The target is a bacterial lipoyl-binding domain-containing protein, and the sequence used here may represent just one of its domains. The site is a stretch of strands and connecting loops where acidic side chains and a lysine lie among hydrophobic and aromatic residues.

The target sequence: MAYITMAAMYPTMTSGKVDEFLVDIGDTIKKGMPVAEIVAEGYFTLISEYTGTIKEIYVGEGEYVEVDTPIIEIEEEEGE

The starting binder, an antibody Fv: VH: QVQLQQSGAELMNPGASVKISCKSTGYTFTDHRMEWVKQRPGHGLEWMGEIHLDVIVSNHNEKFKGKAIFTADASSNTAYMELSSLTSEDSAVYYCARRDTSGGRVLDYWGQGTLVTVSA VL: DVLMTQTPLSLPVSLGDQASISCRSSQTLYDPVARRKIEWYLQKPGQSPKLLIYKMSNRYSGVPDRVSGSGSGTDFTLKISRVEAEDLGVYYCFQSLLGLSTFGGGTKLEIK

Folding the sequences together gives this model.
């Protein structure tokens, strides 16, 4: 299992709002694909570091989430 | 009842600036985005950009960066767009539209449009 | 830059015909993103645009079931199974992606 966390979009960021999820549970994603839109002191896109299937989403749209908090659980695809 | 009411038509000289207002009623203003759309006579719709109203962050179509500035006044539930250095290419109807944060995150309510005419 | 190319530019029909409008993005969208970011709007003369379809295939409230959307990747389609007078106007596809939102050029649905 891999977890996509709230990434620090700039050095001083402590939290961000998950404005919109771009994926649903059961979707297949590849590394580098956008998974959510984030609003903090700017507008940012959260990118997957993993290839696999979305297993669970832990937070709702509109929630403020601290940096490093898990947001999305991914069942990783085996191998390249 | 959600309503977006835009300011009236403007006749402007070349090189001037104009500020268009978009007053919202019937919903919580800061919960949504406001988006701006240009339509020249006889042409299609052109997305100009958006403003997130809770954190006051703008995002622009690159074509309009430096041309349009988006602002808002939460105390009056009003969004604004300012166009600078007007030319005849800026003569158009300008719409504000709400991007809903519930439902489908869509442009569900539109202002009536504001005609800007830049004279020669 | 993302371009949304609509075809045809003009679609003359008789009432009761099926109409099909195509929209092609210059950028390939991963299918989950496409399903969230593709919308269709109708603008009648003298009116503001109105939402018809969101998330590629979902009908907005009040849109009749004869109007449908579909697609994947770069290719998206709006279909009207039996055109009525209230369906006439200019249809726009719309793609919102990573702060780069783009309308298609429009397709005028009009009577032959």
């Amino acid at each position: 299992m891999a977890y996509i966390t709230m990434a620090a979009m700039y050095p001083t960021m402590t939290s961000g709002k998950v404005d919109e999820f771009l994926v649903d549970i059961g979707d297949t994603i590849k590394k580098g694909m956008p998974v959510a839109e984030i609003v903090a002191e700017g507008y940012f896109t959260l990118i997957s570091e993993y290839t696999g299937t979305i297993k669970e989403i832990y937070v709702g749209e509109g929630e403020y989430v601290e940096v490093d908090t898990p947001i999305i659980e991914i069942e990783e695809e085996e191998g390249e | 009842q959600v309503q977006l009411q835009q300011s009236g038509a403007e006749l402007m000289n070349p090189g001037a600036s104009v500020k268009i207002s978009c007053k919202s009623t019937g919903y919580t203003f800061t919960d949504h985005r406001m988006e701006w759309v240009k339509q020249r006579p006889g042409h299609g719709l052109e997305w100009m950009g958006e403003i997130h109203l809770d954190v006051i962050v703008s995002n622009h179509n690159e074509k309009f960066k430096g041309k349009a500035i988006f602002t808002a006044d939460a105390s009056s539930n009003t969004a604004y767009m300012e166009l600078s250095s007007l030319t005849s290419e800026d003569s158009a109807v300008y719409y504000c539209a709400r991007r809903d944060t519930s439902g489908g995150r869509v442009l569900d309510y539109w202002g009536q449009g504001t005609l800007v005419t830049v004279s020669a | 830059d993302v371009l949304m190319t609509q075809t045809p530019l003009s679609l003359p029909v008789s009432l009761g015909d099926q109409a099909s409008i195509s929209c092609r993005s210059s950028q390939t969208l991963y299918d989950p993103v496409a399903r969230r970011k593709i919308e269709w709007y109708l603008q009648k003369p003298g009116q503001s645009p109105k939402l018809l379809i969101y998330k590629m295939s979902n009908r907005y409230s009040g849109v009749p079931d004869r109007v449908s959307g579909s697609g994947s990747g770069t290719d998206f389609t709006l279909k009207i199974s039996r055109v009525e007078a209230e369906d006439l106007g200019v249809y726009y596809c719309f793609q919102s992606l990573l702060g780069l939102s783009t309308f298609g050029g429009g397709t005028k649905l009009e009577i032959k």

Residues are numbered sequentially along each chain, without an antibody numbering scheme. All structures and binding outcomes here are computed predictions, and none has been measured in an assay.

In the starting model, heavy-chain CDR-H2 lies against the target's Val39, Gly42 and Tyr43, while light-chain CDR-L1 reaches its Leu22 and Met33. Arginines from both chains and a light-chain lysine pair with target carboxylates. Each round makes one or more swaps in the reference, the best design so far, and compares the variant with it.

The first round assesses light-chain Arg36Tyr, and the variant is predicted to bind less strongly than the reference. In CDR-L1, the arginine forms a salt bridge with the target's Asp24, packs against Leu22 and hydrogen-bonds to that residue's backbone. Tyrosine cannot supply the charge, which may explain the loss, but the variant has no reliable pose from which to read new contacts. Arg36 stays.

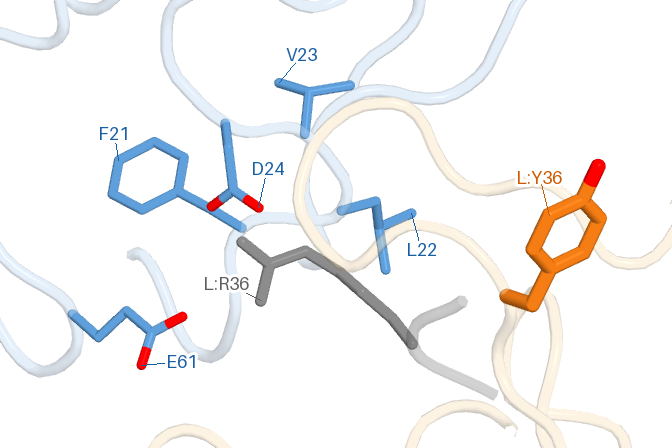
Light-chain Arg36Tyr laid onto the earlier pose near the target's Leu22 and Asp24, with the old side chain gray, the new one orange and target residues blue. In every panel, a dashed line is a polar contact in that particular model; a bond that most other predictions lack is treated as absent in the text.

With the reference as the baseline, heavy-chain Glu50Gln leaves predicted affinity about level. Glutamate and glutamine alike only graze the target's Tyr43 from CDR-H2, so the charge appears to matter little in this setting. The swap is not adopted.

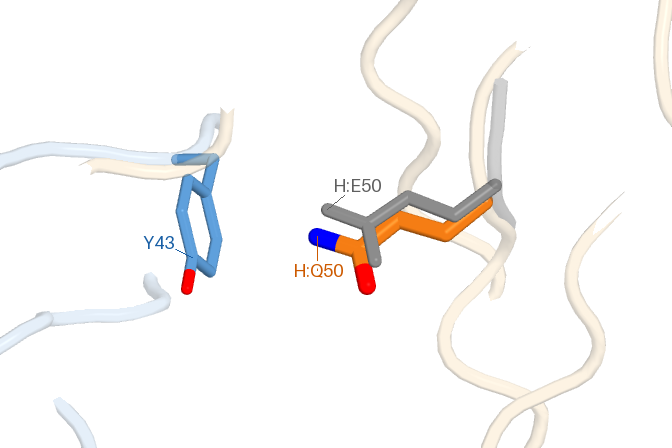
Heavy-chain Glu50Gln beside the target's Tyr43.

For light-chain Pro32Tyr, predicted binding is higher. The CDR-L1 proline makes only glancing contact with the target's Leu22 and Asp27. Tyrosine lies against Leu22, Val23 and Met33 and hydrogen-bonds to the backbone of Pro34. A ring tipped with a hydroxyl seems well suited to a hydrophobic patch with an accessible backbone group. This variant becomes the reference.

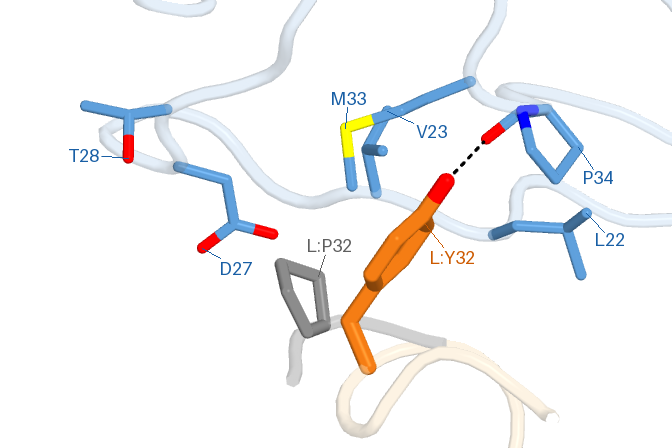
Light-chain Pro32Tyr among the target's Leu22, Val23, Met33 and Pro34.

In silico, light-chain Tyr30Arg + Ser96Thr should lower affinity sharply. Tyr30 in CDR-L1 rests on the target's Met33 and Pro34, whereas Ser96 in CDR-L3 only brushes Glu37. Placing a charge against a nonpolar surface is a plausible cause, but the swaps come together and the model cannot place the variant with confidence. Both are discarded.

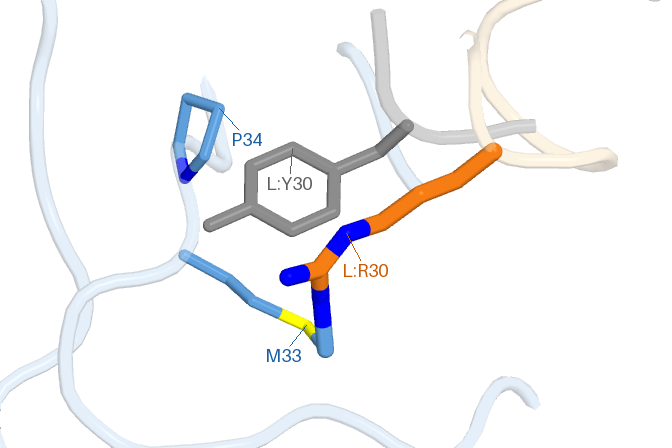
Light-chain Tyr30Arg with the target's Met33 and Pro34.

As for light-chain Tyr32Phe, the binder is predicted to end up binding worse. Phenylalanine keeps the packing on the target's Val23 and Met33 but loses Leu22 and, having no hydroxyl, the hydrogen bond to Pro34. Light-chain Arg36 gains a hydrogen bond to the target's Val23 backbone, apparently too little to compensate. The hydroxyl probably both adds a bond and helps seat the ring, and tyrosine is retained.

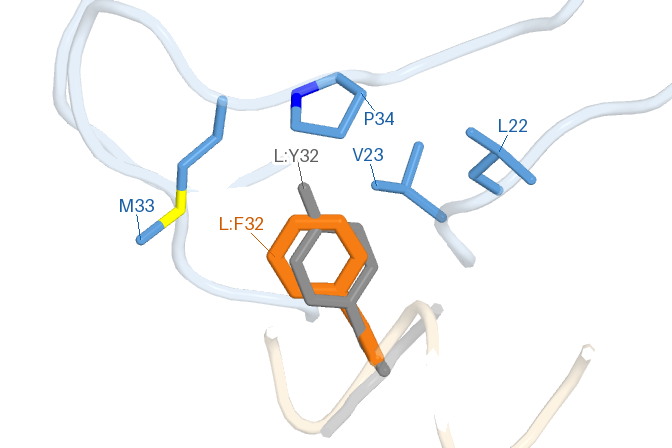
Light-chain Tyr32Phe near the target's Leu22, Val23, Met33 and Pro34.

The next round assesses heavy-chain Asp54Tyr + light-chain Leu97Ile, a variant expected to bind less strongly than the reference. Asp54 in CDR-H2 has a salt bridge to the target's Lys17 and a hydrogen bond to Tyr64, and tyrosine trades these for packing on Tyr64. In CDR-L3, either side chain at position 97 scarcely reaches the target's Glu37. The lost polar contacts are the likelier cause, though the pair leaves this unproven. Neither swap is kept.

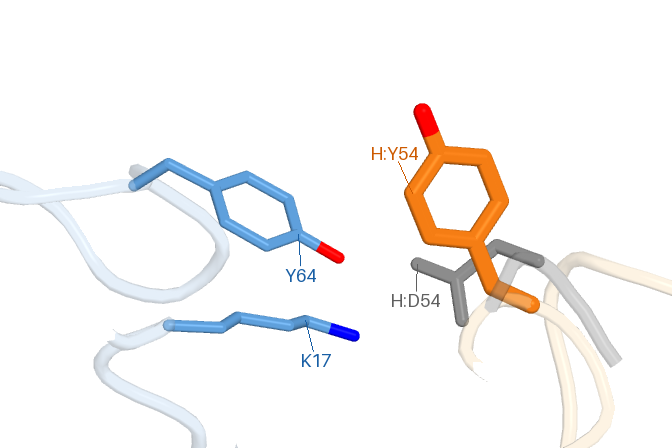
Heavy-chain Asp54Tyr with the target's Lys17 and Tyr64.

Against the same baseline, light-chain Val33Ile keeps predicted affinity about where it was. The longer side chain turns a marginal CDR-L1 contact with the target's Pro34 into packing, and light-chain Arg35 gains a salt bridge to the target's Asp27. These additions bring no evident benefit, so valine remains.

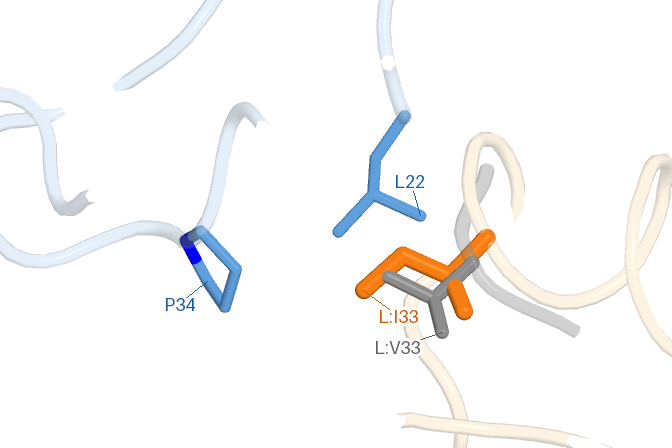
Light-chain Val33Ile near the target's Leu22 and Pro34.

For heavy-chain His52Asp, computed binding is higher. Histidine in CDR-H2 packs against the target's Val39 and Tyr43. Aspartate keeps the Val39 contact and adds a salt bridge to Lys17 and a backbone hydrogen bond with Tyr43, which seem to outweigh its closeness to the like-charged Asp19. Nearby, heavy-chain Asp54 now packs on the target's Tyr64, and heavy-chain Val55 takes up contact with Val39 as heavy-chain Val57 loses it. The variant is the new reference.

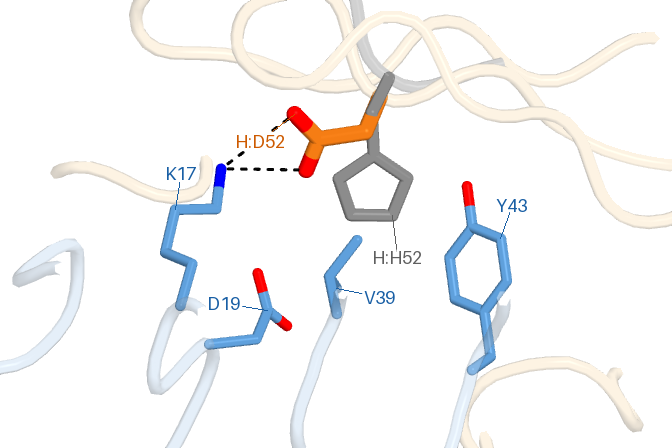
Heavy-chain His52Asp among the target's Lys17, Asp19, Val39 and Tyr43.

In silico, heavy-chain Asn59Leu + Arg105Asn should lower affinity. Position 59 in CDR-H2 lies against the target's Tyr43 with either residue. Arg105 in CDR-H3 forms salt bridges with the target's Asp19 and Glu61, hydrogen-bonds to the Asp19 backbone and packs along Glu20, whereas asparagine only hydrogen-bonds to Glu20. Heavy-chain Val57 gains contact with the target's Gly42, but light-chain Leu98 loses its backbone hydrogen bond with Glu37. Removing a cation from this acidic cluster looks costly, although the leucine at 59 may also contribute. The reference stands.

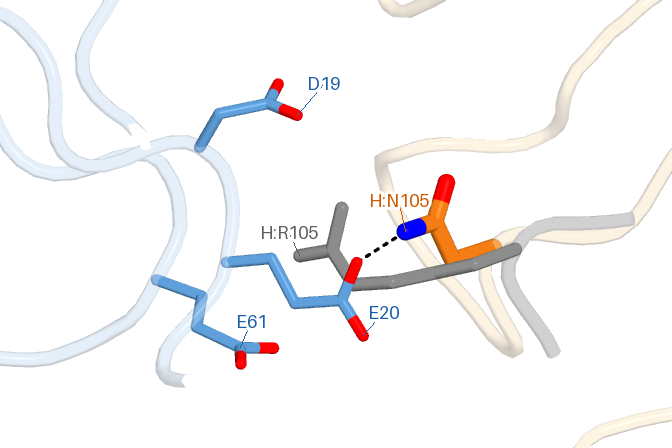
Heavy-chain Arg105Asn facing the target's Asp19, Glu20 and Glu61.

With heavy-chain Asp52Tyr, the modelled binder ends up binding worse. Tyrosine still touches the target's Val39, but the Lys17 salt bridge and the backbone bond with Tyr43 disappear. Heavy-chain Glu50, Asp54 and Val55 also lose their packing on the target's Tyr43, Tyr64 and Val39, respectively. Since aspartate outdoes both histidine and tyrosine in the predictions, this spot seems to prefer a small anion to a ring. Asp52 is kept.

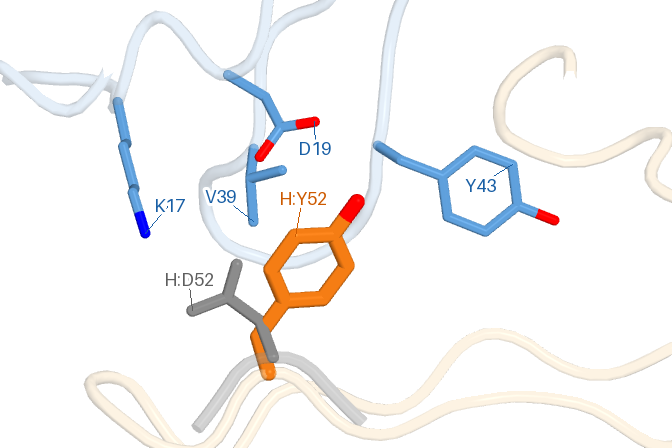
Heavy-chain Asp52Tyr with the target's Lys17, Asp19, Val39 and Tyr43.

When light-chain Val33Ser is assessed, the variant is predicted to bind far less strongly than the reference. Valine only skims the target's Pro34 and serine only skims Leu22, so direct contacts do not explain the size of the drop. Elsewhere, light-chain Lys37 loses its salt bridge to the target's Glu37, light-chain Arg36 its hydrogen bond to the Phe21 backbone, and heavy-chain Val55 its packing on Tyr64. As isoleucine is tolerated, a branched hydrophobic residue here may support the loop's shape or the binder's overall seating. Serine is set aside.

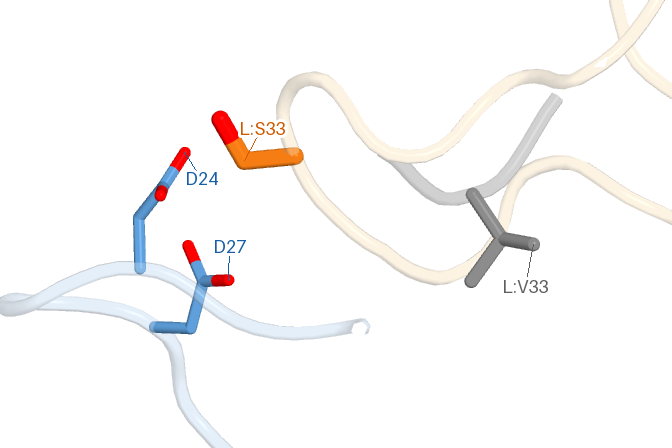
Light-chain Val33Ser near the target's Asp24 and Asp27, with the earlier binder laid onto the new pose.

Relative to the reference, heavy-chain Val55Leu + Asn59Asp raises predicted affinity. Both CDR-H2 positions keep their target partners: Lys17, Val39 and Tyr64 for position 55, and Tyr43 for position 59. Heavy-chain Val57 additionally packs on the target's Gly42. Leucine may fill its space more snugly, but the contacts say little about the gain, and neither swap can be credited alone. Both are carried forward in the new reference.

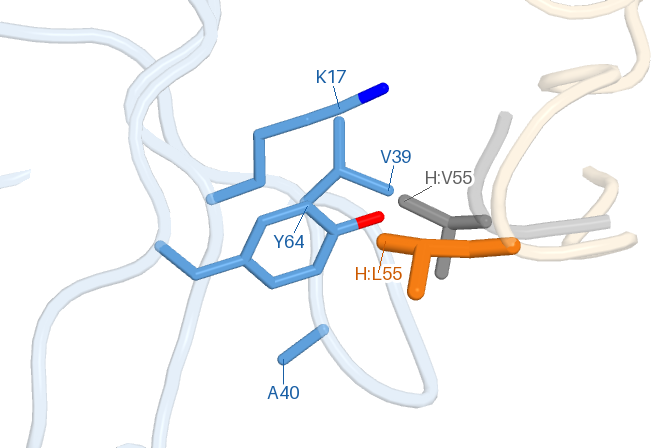
Heavy-chain Val55Leu among the target's Lys17, Val39 and Tyr64.

For light-chain Tyr32Ala, predicted binding is lower. Tyrosine here covers the target's Leu22, Val23, Met33 and Pro34 and bonds to the Pro34 backbone, while alanine hardly reaches Leu22, Asp27 and Met33. Neighboring light-chain Val33 settles against the target's Leu22 without making up the difference. Taken with proline and phenylalanine, this suggests that both ring and hydroxyl count, and Tyr32 stays.

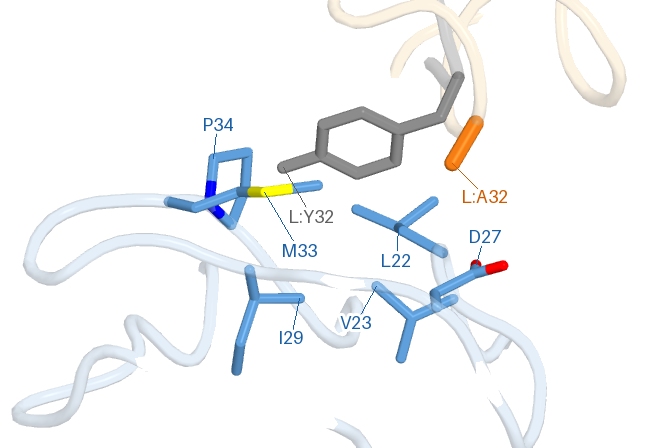
Light-chain Tyr32Ala near the target's Leu22, Val23, Met33 and Pro34.

In silico, heavy-chain Arg105Lys + light-chain Leu98Ser should lower affinity. Lysine preserves the packing on the target's Glu20 and the salt bridge to Glu61, but loses arginine's contacts with Asp19, perhaps because an amine cannot span as many partners as a guanidinium group. In CDR-L3, serine keeps leucine's packing and backbone bond with the target's Glu37 and adds a hydrogen bond to it, yet gives up Tyr43. Either loss could be responsible, and both swaps are dropped.

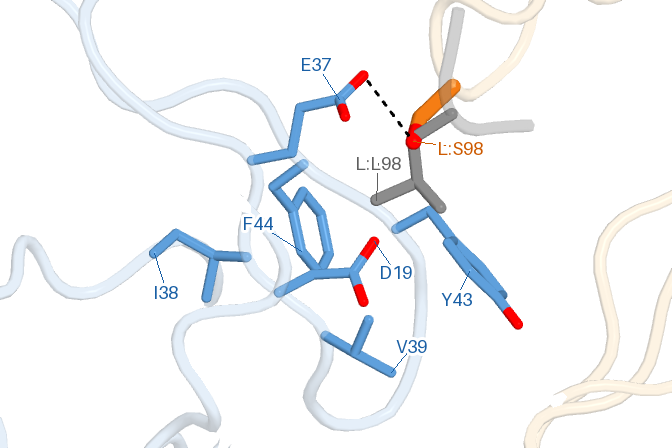
Light-chain Leu98Ser near the target's Glu37 and Tyr43.

As for light-chain Val33Ile, now made in the current reference, the binder is expected to bind about as well as before. Isoleucine packs against the target's Leu22 and Pro34, where valine has only a slight touch on Pro34. Extra contact at this position again brings no clear return, and the reference is unchanged.

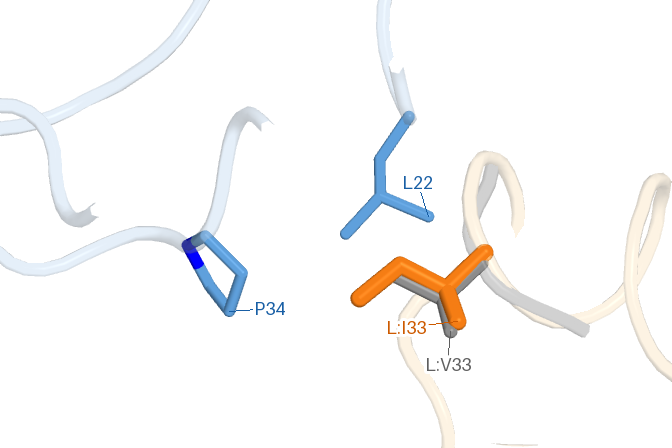
Light-chain Val33Ile beside the target's Leu22 and Pro34.

Heavy-chain Asp59Ile gives a variant computed to bind less strongly than the reference. Both residues pack on the target's Tyr43, but the bonding around it shifts: heavy-chain Glu50 gains a hydrogen bond to it, while heavy-chain Asp52 loses its backbone bond. A small polar residue may suit this position better than a hydrophobic one, which would also fit the earlier variant containing Leu59. Aspartate remains.

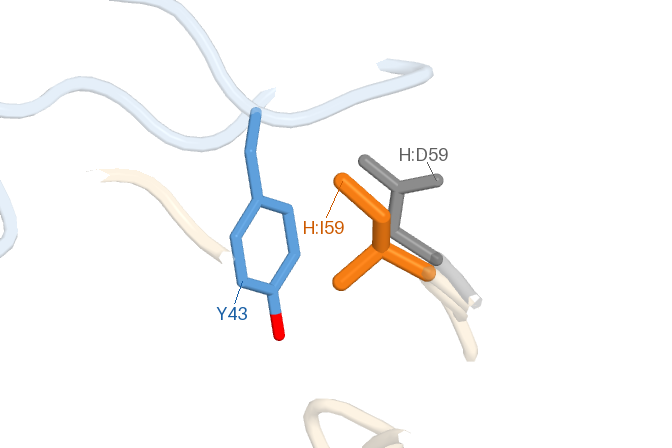
Heavy-chain Asp59Ile against the target's Tyr43.

With the reference as the baseline, heavy-chain Val57Tyr lowers predicted affinity. The CDR-H2 valine nestles against the target's Val39, Glu41, Gly42 and Tyr43. Tyrosine retains the backbone hydrogen bond with Tyr43 but packs only on Glu41, suggesting that the ring is too large to sit in this turn. Valine is kept.

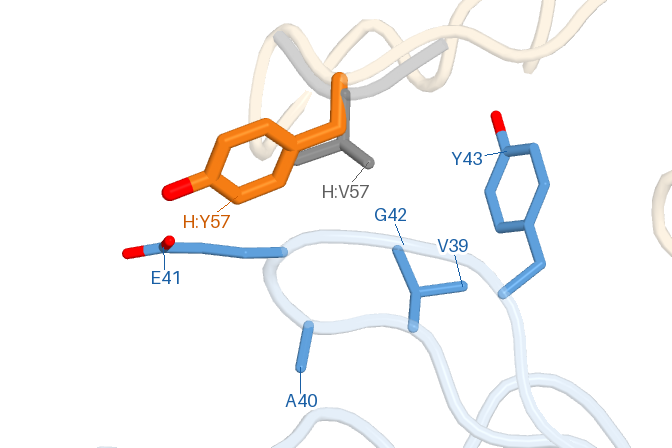
Heavy-chain Val57Tyr near the target's Val39, Glu41, Gly42 and Tyr43.

The best design overall carries light-chain Pro32Tyr and heavy-chain His52Asp + Val55Leu + Asn59Asp. It is predicted to bind far better than the starting antibody, with moderate confidence in the modelled interface.

Its sequence: VH: QVQLQQSGAELMNPGASVKISCKSTGYTFTDHRMEWVKQRPGHGLEWMGEIDLDLIVSDHNEKFKGKAIFTADASSNTAYMELSSLTSEDSAVYYCARRDTSGGRVLDYWGQGTLVTVSA VL: DVLMTQTPLSLPVSLGDQASISCRSSQTLYDYVARRKIEWYLQKPGQSPKLLIYKMSNRYSGVPDRVSGSGSGTDFTLKISRVEAEDLGVYYCFQSLLGLSTFGGGTKLEIK

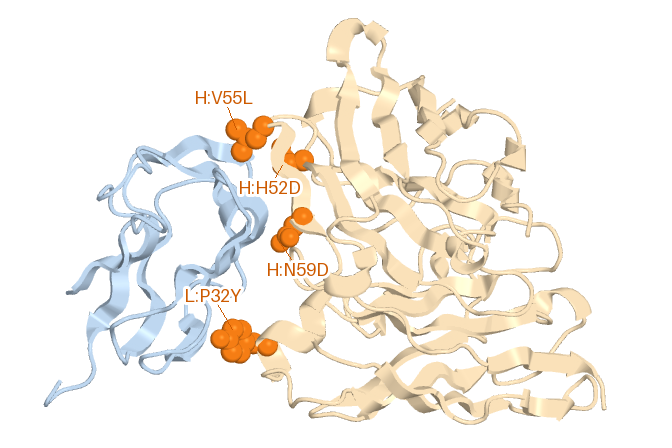
The whole final complex, with the target pale blue, the binder pale orange and the side chains that differ from the start as orange spheres.

The predictions favor a binder that matches this target patch by patch. On the hydrophobic surface from the target's Leu22 and Val23 to Met33 and Pro34, they favor tyrosine at light-chain 32, supported by valine or isoleucine at light-chain 33. Around the target's Lys17, Val39, Tyr43 and Tyr64, they favor aspartate at heavy-chain 52, a compact valine at 57, and leucine at 55 together with aspartate at 59. The target's acidic residues are met by cations: light-chain Arg36 at Asp24, light-chain Lys37 at Glu20 and Glu37, heavy-chain Arg33 at Asp19, and heavy-chain Arg105 between Asp19 and Glu61.

Of these cations, only Arg36 is tested alone, and Lys37 and Arg33 are never swapped. The case for keeping heavy-chain Arg105 and Asp54 and light-chain Tyr30 and Leu98 rests on their contacts and on paired swaps. The predictions disfavor tyrosine at heavy-chain 52 or 57 or at light-chain 36, isoleucine at heavy-chain 59, removal of the hydroxyl or ring at light-chain 32, and especially serine at light-chain 33.